Side-chain substitutions in a nanobody directed at an SMI1/KNR4 family protein

The target is an SMI1/KNR4 family protein from Actinomycetes, possibly a single domain of it: MPTRIGHASQLVDELTEMLLVSNGFHAFEGALVVRAADGSESGLDAWNDAASWRSDYGDLADGLVFFAEDVFGGQFAIDDRSVVTFDPETGARSTLATSIEGWAEAVLEDFPLLTGHPLAREWQEQNGALPPGRRLAPVIPFVLGGAFSVDNLRAVADVQGMRERATLTTRIRDLPDGAQLPWPLGAA

The starting nanobody, numbered sequentially along its chain, is: QVQLQESGGGLVQAGDSLRLSCAASGRTFSNLNMGWFRQAPGKEREFVAASYVLTYYADSVKGRFTISRNNAKNTVYLQMNSLKPEDTAVYYCVASGYRGASLRYPNEGYVYWGQGTQVTVSS

Computed backbone of the complex, before any changes:
């Protein structure tokens, strides 16, 4: 069953319908994970629980139900009107679709861009399969100029990866244009 | 897929200003990292500027060039002021091949490039 976060909406109903057909799944060699509504510790409700990682993002996560993710922990979420992407390094949102079906069509059409599959495949060719519950996180964050390459990636537990990057979002919000942020953070 | 269309290049005199535009097309362009590289004759392509959540400039253009964007139109702009003959180059629009991926040190297999627009600055 879907999460109980917020009021019922058309998109919550559409997500529920998708999960009734296929309650959680992986696609594109693990580059896309859709969370199951099954009450488990890895499921949709636990993922959206404030005690997990979302409260670390403060108001940047407000109003979102996170239901799926790409290989880097980039989130797909619904708000009251749309399906959005959520960048774990910055909290930035981008409208992707106005329906769950539209989201599915976009992902099928553009999965290399939307899931990071090509770099995930390259990483796994060199390092072995990415274990369940793990995602790839950059050693130097992409937003800080970290290279989009295998050399800059590590496997990390999914909750831990989100929480570590949440601390970065607070630091970025207050930076002037062109400022450099040291990495790793000295007082993270 | 992502297609990038530059415009606004041309021939100008030193000290003049010029504004480049790059429109991106495709389903998934909201909030991509977008930017500009340039390549002068006989030189390697070099980073100029990028805009995502943070904005970055090459040292050679800081204070003279300003990158901006209109996310509703999936368009990035480069306002080039106080142009010098050394700014003569083909200017390429670039977009990340994954949302948020850095353009400061691009991975060639994971970026989209425009066709380029010529900027020539005469003395």

All structures and binding effects described here are model predictions, and experiments might show otherwise.

The first round changes both Tyr52 and Leu54 in the binder's CDR2 to Ile, and the variant ranks far lower than the starting design, which serves as the reference. Tyr52 originally hydrogen-bonds to target Asp87, while Leu54 rests against target Val143. Isoleucine cannot supply that hydrogen bond, but the variant has no reliable pose from which to assign a cause.

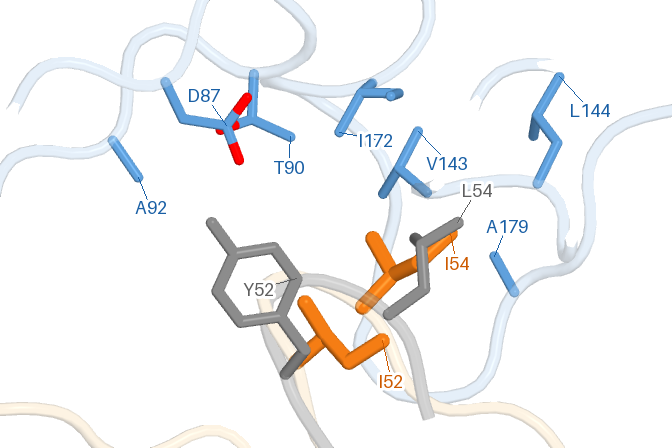
Tyr52 to Ile and Leu54 to Ile near target Asp87 and Val143, with old side chains gray, new ones orange and target residues blue. Here and below, any dashes link polar atoms that lie close in one sampled model; the text follows the consensus of the predictions, so the two can differ.

Tyr105 to Trp and Asn107 to Lys, both in CDR3, come out far behind in the prediction. Either aromatic ring only grazes target Gly145. Lys107 lies against target Phe148 but lacks the hydrogen bond Asn107 makes to its backbone, and binder Tyr110 loses its bond to target Glu122. These losses may outweigh the contacts gained elsewhere.

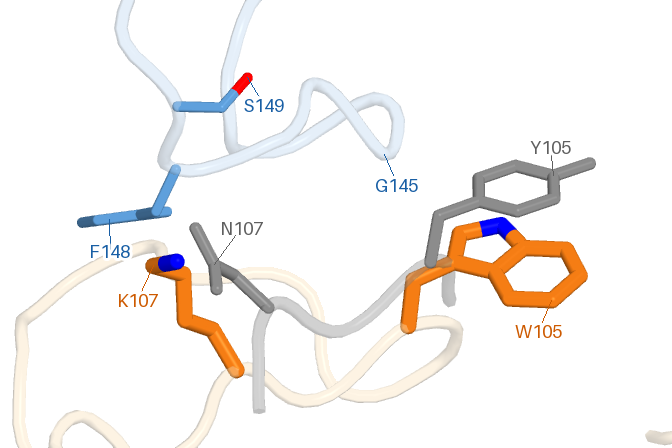
Tyr105 to Trp and Asn107 to Lys beside target Gly145 and Phe148.

Combining Val53 to Ile in CDR2 with Ser102 to Trp and Tyr110 to Arg in CDR3 ranks much lower. In the reference, Val53 touches target Thr90, Ser102 meets Gly145, and Tyr110 covers Pro118, Leu119 and Phe148 while bonding to Glu122. A charged side chain may suit that largely nonpolar patch poorly, although the variant cannot be placed with confidence.

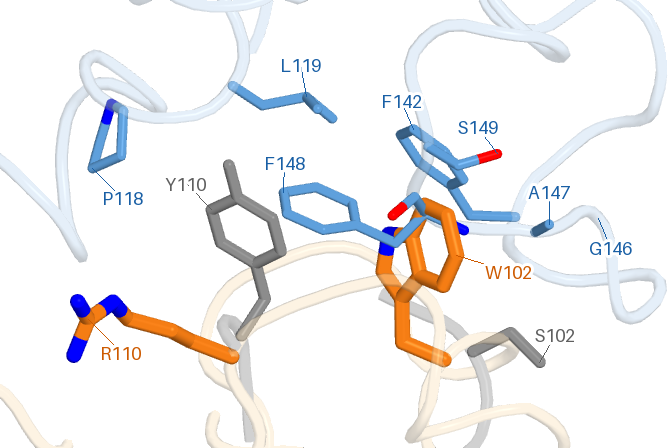
Ser102 to Trp and Tyr110 to Arg, overlaid on the reference pose, near target Pro118, Leu119 and Phe148.

The next round makes Tyr52 to Arg, with Gly97 to Pro and Ala101 to Gly in CDR3, and falls far behind. Tyr52's bond to target Asp87 and Ala101's contact with target Phe148 are at stake, whereas Gly97 hardly reaches the target. No dependable pose emerges, though moving glycine and proline could plausibly reshape the loop.

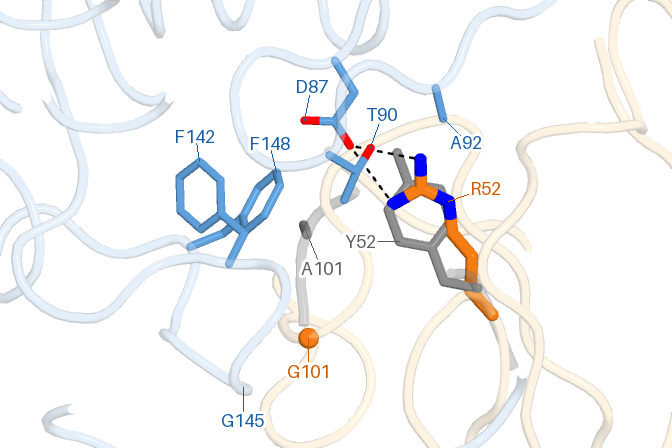
Tyr52 to Arg and Ala101 to Gly near target Asp87 and Phe148.

Tyr52 to Arg, now with Arg99 to Tyr and Ser102 to Asn in CDR3, also ranks far lower. The reference's Arg99 forms a salt bridge with target Asp70 and a hydrogen bond to the Leu114 backbone. The variant's placement is too uncertain to show what replaces these contacts or which substitution matters.

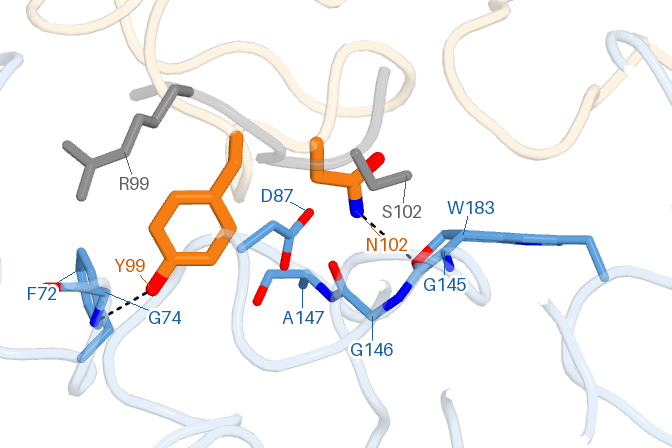
Arg99 to Tyr and Ser102 to Asn near target Gly74, Asp87 and Gly145.

With Asn31 to Leu in CDR1, and Leu54 to Phe and Tyr56 to Trp in CDR2, the design comes out ahead in the prediction and becomes the reference. Leu31 settles against target Thr85 and Ser94, where asparagine made little contact. Phe54 reaches beyond target Val143 to Ile172, Leu175, Ala179 and Leu181. Trp56 trades a hydrogen bond to the target's Val143 backbone for packing against Leu144, Leu181 and Trp183. Burying more hydrophobic surface probably explains the gain, though the three substitutions share the credit.

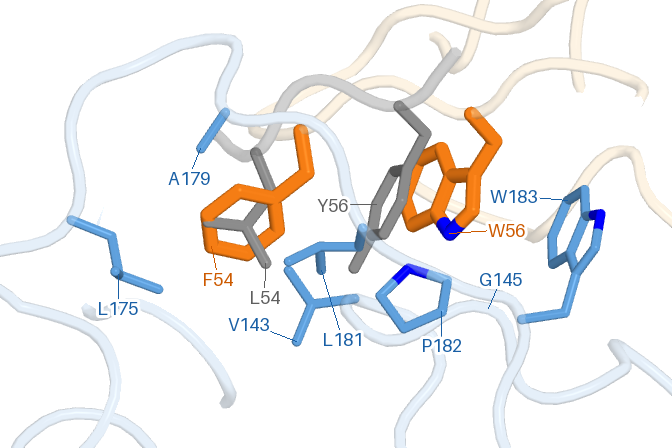
Leu54 to Phe and Tyr56 to Trp among target Val143, Leu175, Leu181 and Trp183.

Three CDR3 substitutions, Gly97 to Phe, Gly100 to Leu and Ser102 to Ile, rank far below this reference. Phe97 gains a main-chain hydrogen bond with target Leu113, and Leu100 meets target Asp87, a poor partner for a nonpolar group. Ile102 loses serine's bond to the target's Gly145 backbone, and several CDR1 contacts disappear. The loop may have little room for this much bulk.

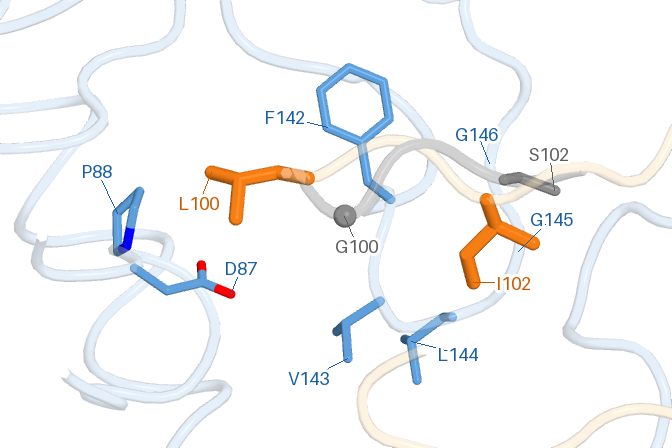
Gly100 to Leu and Ser102 to Ile near target Asp87, Phe142 and Gly145.

Returning Phe54 to Leu, together with Ser102 to Asn, comes out behind. Leucine keeps target Val143, Ile172 and Leu181 but no longer reaches Leu175 or Ala179. Asn102 finds new backbone partners in target Phe142 and Gly146, so the less completely filled hydrophobic pocket is the likelier cause.

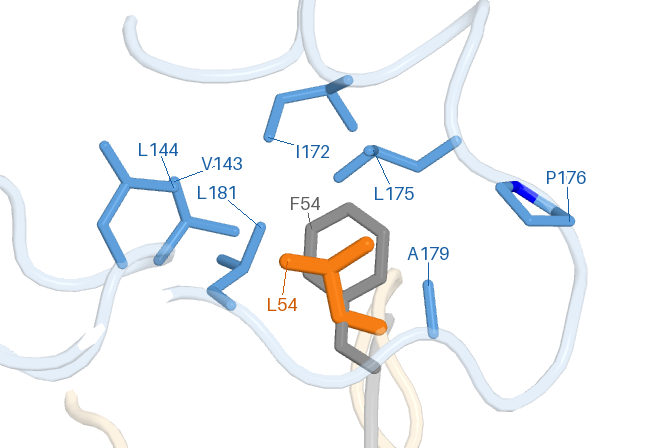
Phe54 to Leu among target Val143, Ile172, Leu175, Ala179 and Leu181.

A much lower rank follows from Tyr52 to Trp and Trp56 to Asp in CDR2. Trp52 lies against target Asp87 and Val143 without tyrosine's hydrogen bond. Asp56 makes no lasting contact, and framework Phe47 and CDR3 Arg104 both leave target Trp183. A short, charged side chain seems a poor replacement for a ring on this hydrophobic surface.

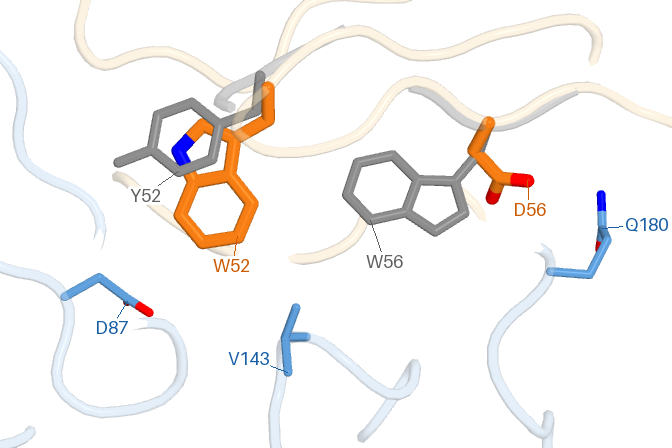
Tyr52 to Trp and Trp56 to Asp near target Asp87, Val143 and Gln180, with the old binder overlaid on the new pose.

Leu32 to Lys in CDR1, with Ser102 to Asn and Tyr110 to Leu, ends well behind in the prediction. Position 32 loses its hold on target Leu113, as does binder Thr28. Leu110 still covers the nonpolar patch around target Pro118 but cannot bond to Glu122. Asn102 widens its contacts, apparently without making up for these losses.

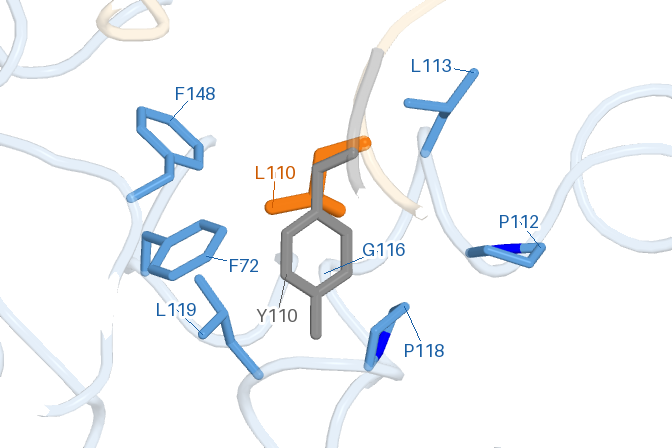
Tyr110 to Leu near target Pro118, Leu119 and Phe148, with the old binder overlaid on the new pose.

The variant carrying Thr55 to Leu in CDR2, with Tyr98 to His and Ser102 to Tyr in CDR3, ranks far lower. Thr55 in the reference hydrogen-bonds to the target backbone at Gly178, Ala179 and Leu181. Tyr98 bonds to target Asp70 and nestles among Phe72, Phe142 and Phe148. Either site could be responsible, as the variant has no credible pose.

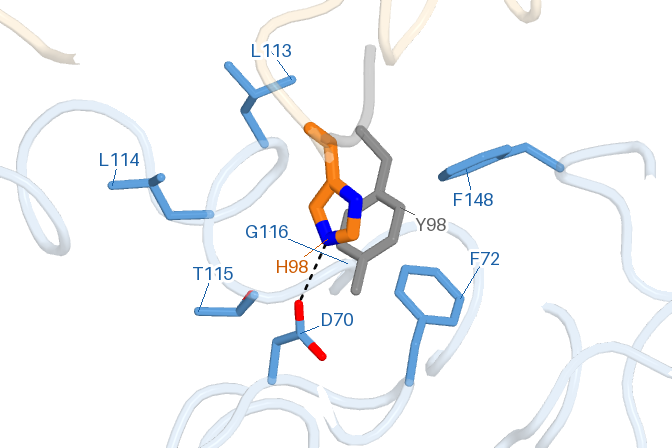
Tyr98 to His near target Asp70, Phe72 and Phe148.

Arg99 to Pro and Tyr112 to Asn, both in CDR3, rank higher and are carried forward in a new reference. Proline gives up the salt bridge to target Asp70 and the bond to the Gly74 backbone, and leans on Leu113 instead. Tyr112 made only marginal contact, and Asn112 makes none that persists. The contacts alone do not explain the gain, but proline may stiffen the loop in a suitable shape.

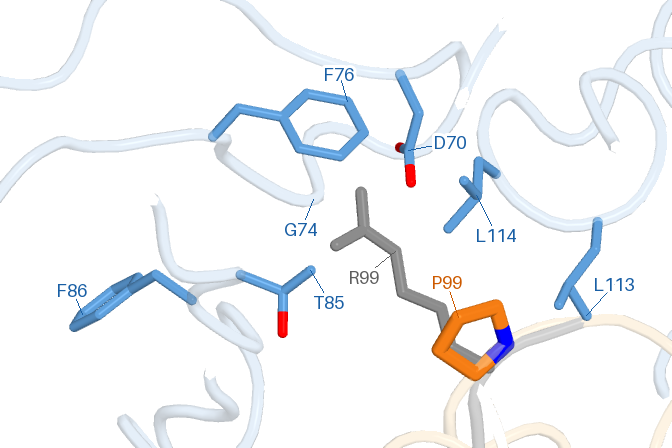
Arg99 to Pro near target Asp70, Gly74 and Leu113.

Changing Tyr98 to Phe and Tyr110 to Asn puts the design far behind. Phenylalanine lacks the hydroxyl that bonds to target Asp70, and asparagine lacks the ring that covers target Pro118, Leu119 and Phe148. Both losses are plausible causes, but the pose is too doubtful to separate them.

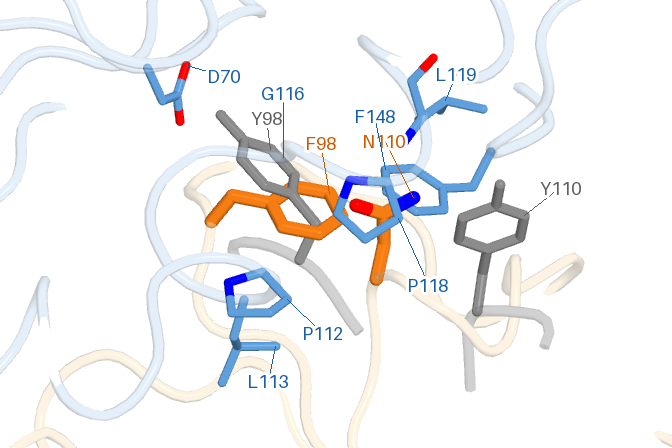
Tyr98 to Phe and Tyr110 to Asn near target Asp70, Pro118 and Phe148.

Ser30 to Arg in CDR1, with Thr55 to Pro and Tyr57 to Arg in CDR2, ranks much lower. The binder shifts, and none of the new residues holds a steady contact. Position 57 leaves target Gln180, and position 55 loses its bonds to target Gly178, Ala179 and Leu181. Proline has no amide hydrogen, which may help undo this backbone pairing.

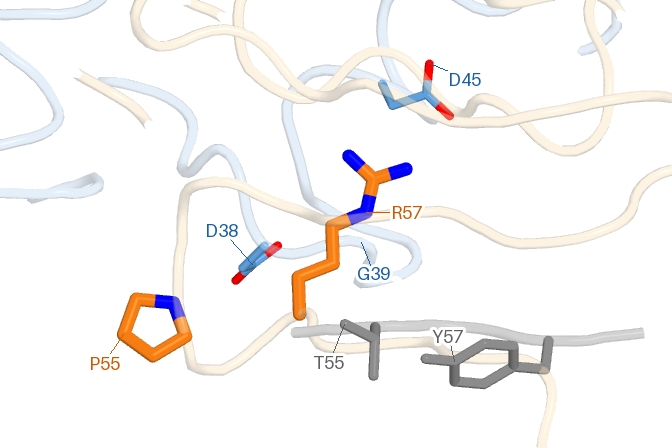
Thr55 to Pro and Tyr57 to Arg with target Asp38, Gly39 and Asp45, the old binder overlaid on the new pose.

Thr55 to Tyr and Arg104 to Met come out a long way behind. Tyr55 still touches target Gly178 but makes none of threonine's hydrogen bonds, and Met104 gives up arginine's contacts with target Gly145 and Trp183. Every replacement of Thr55 has accompanied a large drop, suggesting that a small hydroxyl-bearing residue suits this backbone edge.

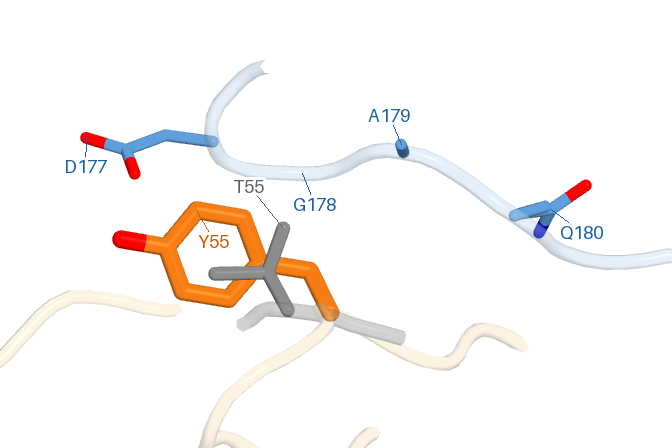
Thr55 to Tyr beside target Gly178, Ala179 and Gln180.

A round combining Leu32 to Asn, Trp56 to Asp and Pro99 to Arg ranks lower. Asn32 stays against target Leu113, and Arg99 restores the salt bridge to target Asp70. Asp56 again fails to engage, forfeiting target Val143, Leu181 and Trp183, while binder Tyr52 loses its bond to target Asp87. The recovered charge pair does not appear to compensate.

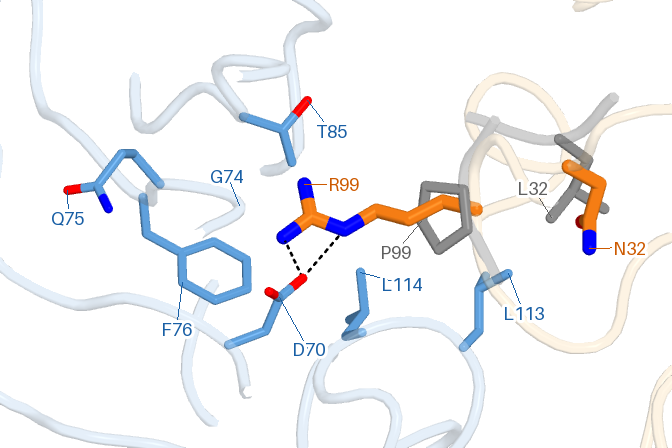
Leu32 to Asn and Pro99 to Arg near target Asp70, Phe76 and Leu113.

Thr28 to Ile in CDR1, with Ser102 to Thr and Tyr105 to Asn, comes out far behind in the prediction. Ile28 retains target Leu113, Thr102 keeps Gly145 but loses Phe142, and position 105 remains peripheral. Binder Phe47, Val53 and Phe54 each lose a contact, but these modest changes do not readily account for so large a drop.

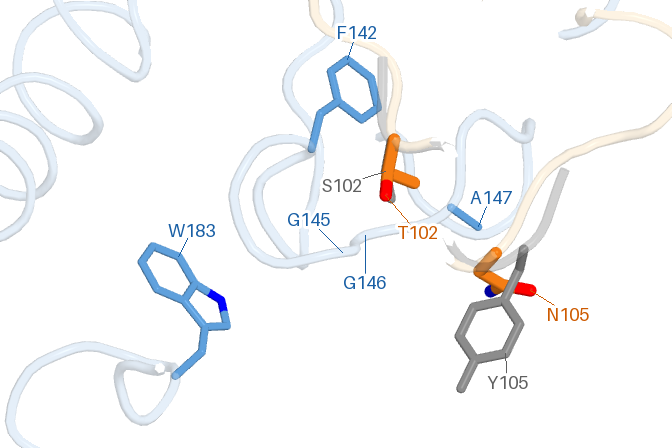
Ser102 to Thr and Tyr105 to Asn near target Phe142, Gly145 and Ala147.

The best design is therefore the reference carrying Asn31 to Leu, Leu54 to Phe, Tyr56 to Trp, Arg99 to Pro and Tyr112 to Asn. It ranks far higher than the start, and its interface is predicted with confidence.

Its sequence is: QVQLQESGGGLVQAGDSLRLSCAASGRTFSLLNMGWFRQAPGKEREFVAASYVFTWYADSVKGRFTISRNNAKNTVYLQMNSLKPEDTAVYYCVASGYPGASLRYPNEGYVNWGQGTQVTVSS

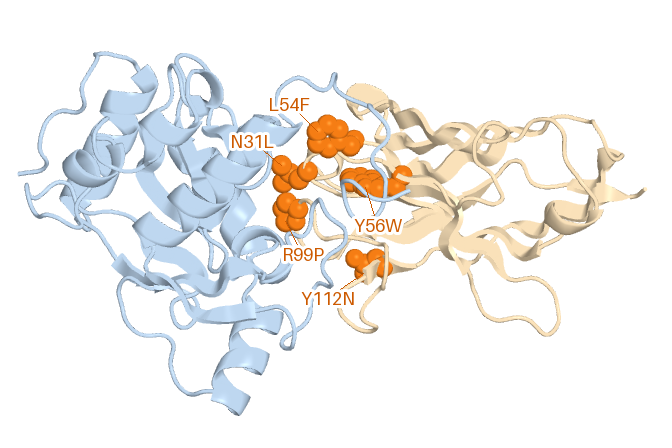
The final complex, with the target pale blue, the binder pale orange and side chains that differ from the start as orange spheres.

Against this target, the predictions favor large aromatic residues at binder positions 54 and 56, covering the hydrophobic surface formed by target Val143, Ile172, Leu175, Leu181 and Trp183, with Thr55 between them pairing with the target backbone. They favor tyrosine at binder positions 52, 98 and 110, where a ring can pack while its hydroxyl reaches target Asp87, Asp70 and Glu122, respectively. Binder Leu31 suits target Thr85 and Ser94, binder Leu32 and Pro99 suit target Leu113, and binder Asn107 bonds to the target's Phe148 backbone. A salt bridge from position 99 appears dispensable.

The predictions disfavor charge at binder positions 32 and 56, replacement of Thr55 or those three tyrosines, and added bulk at CDR3 positions 97, 100 and 102. Since every round changes several residues together, these preferences remain inferences from combinations.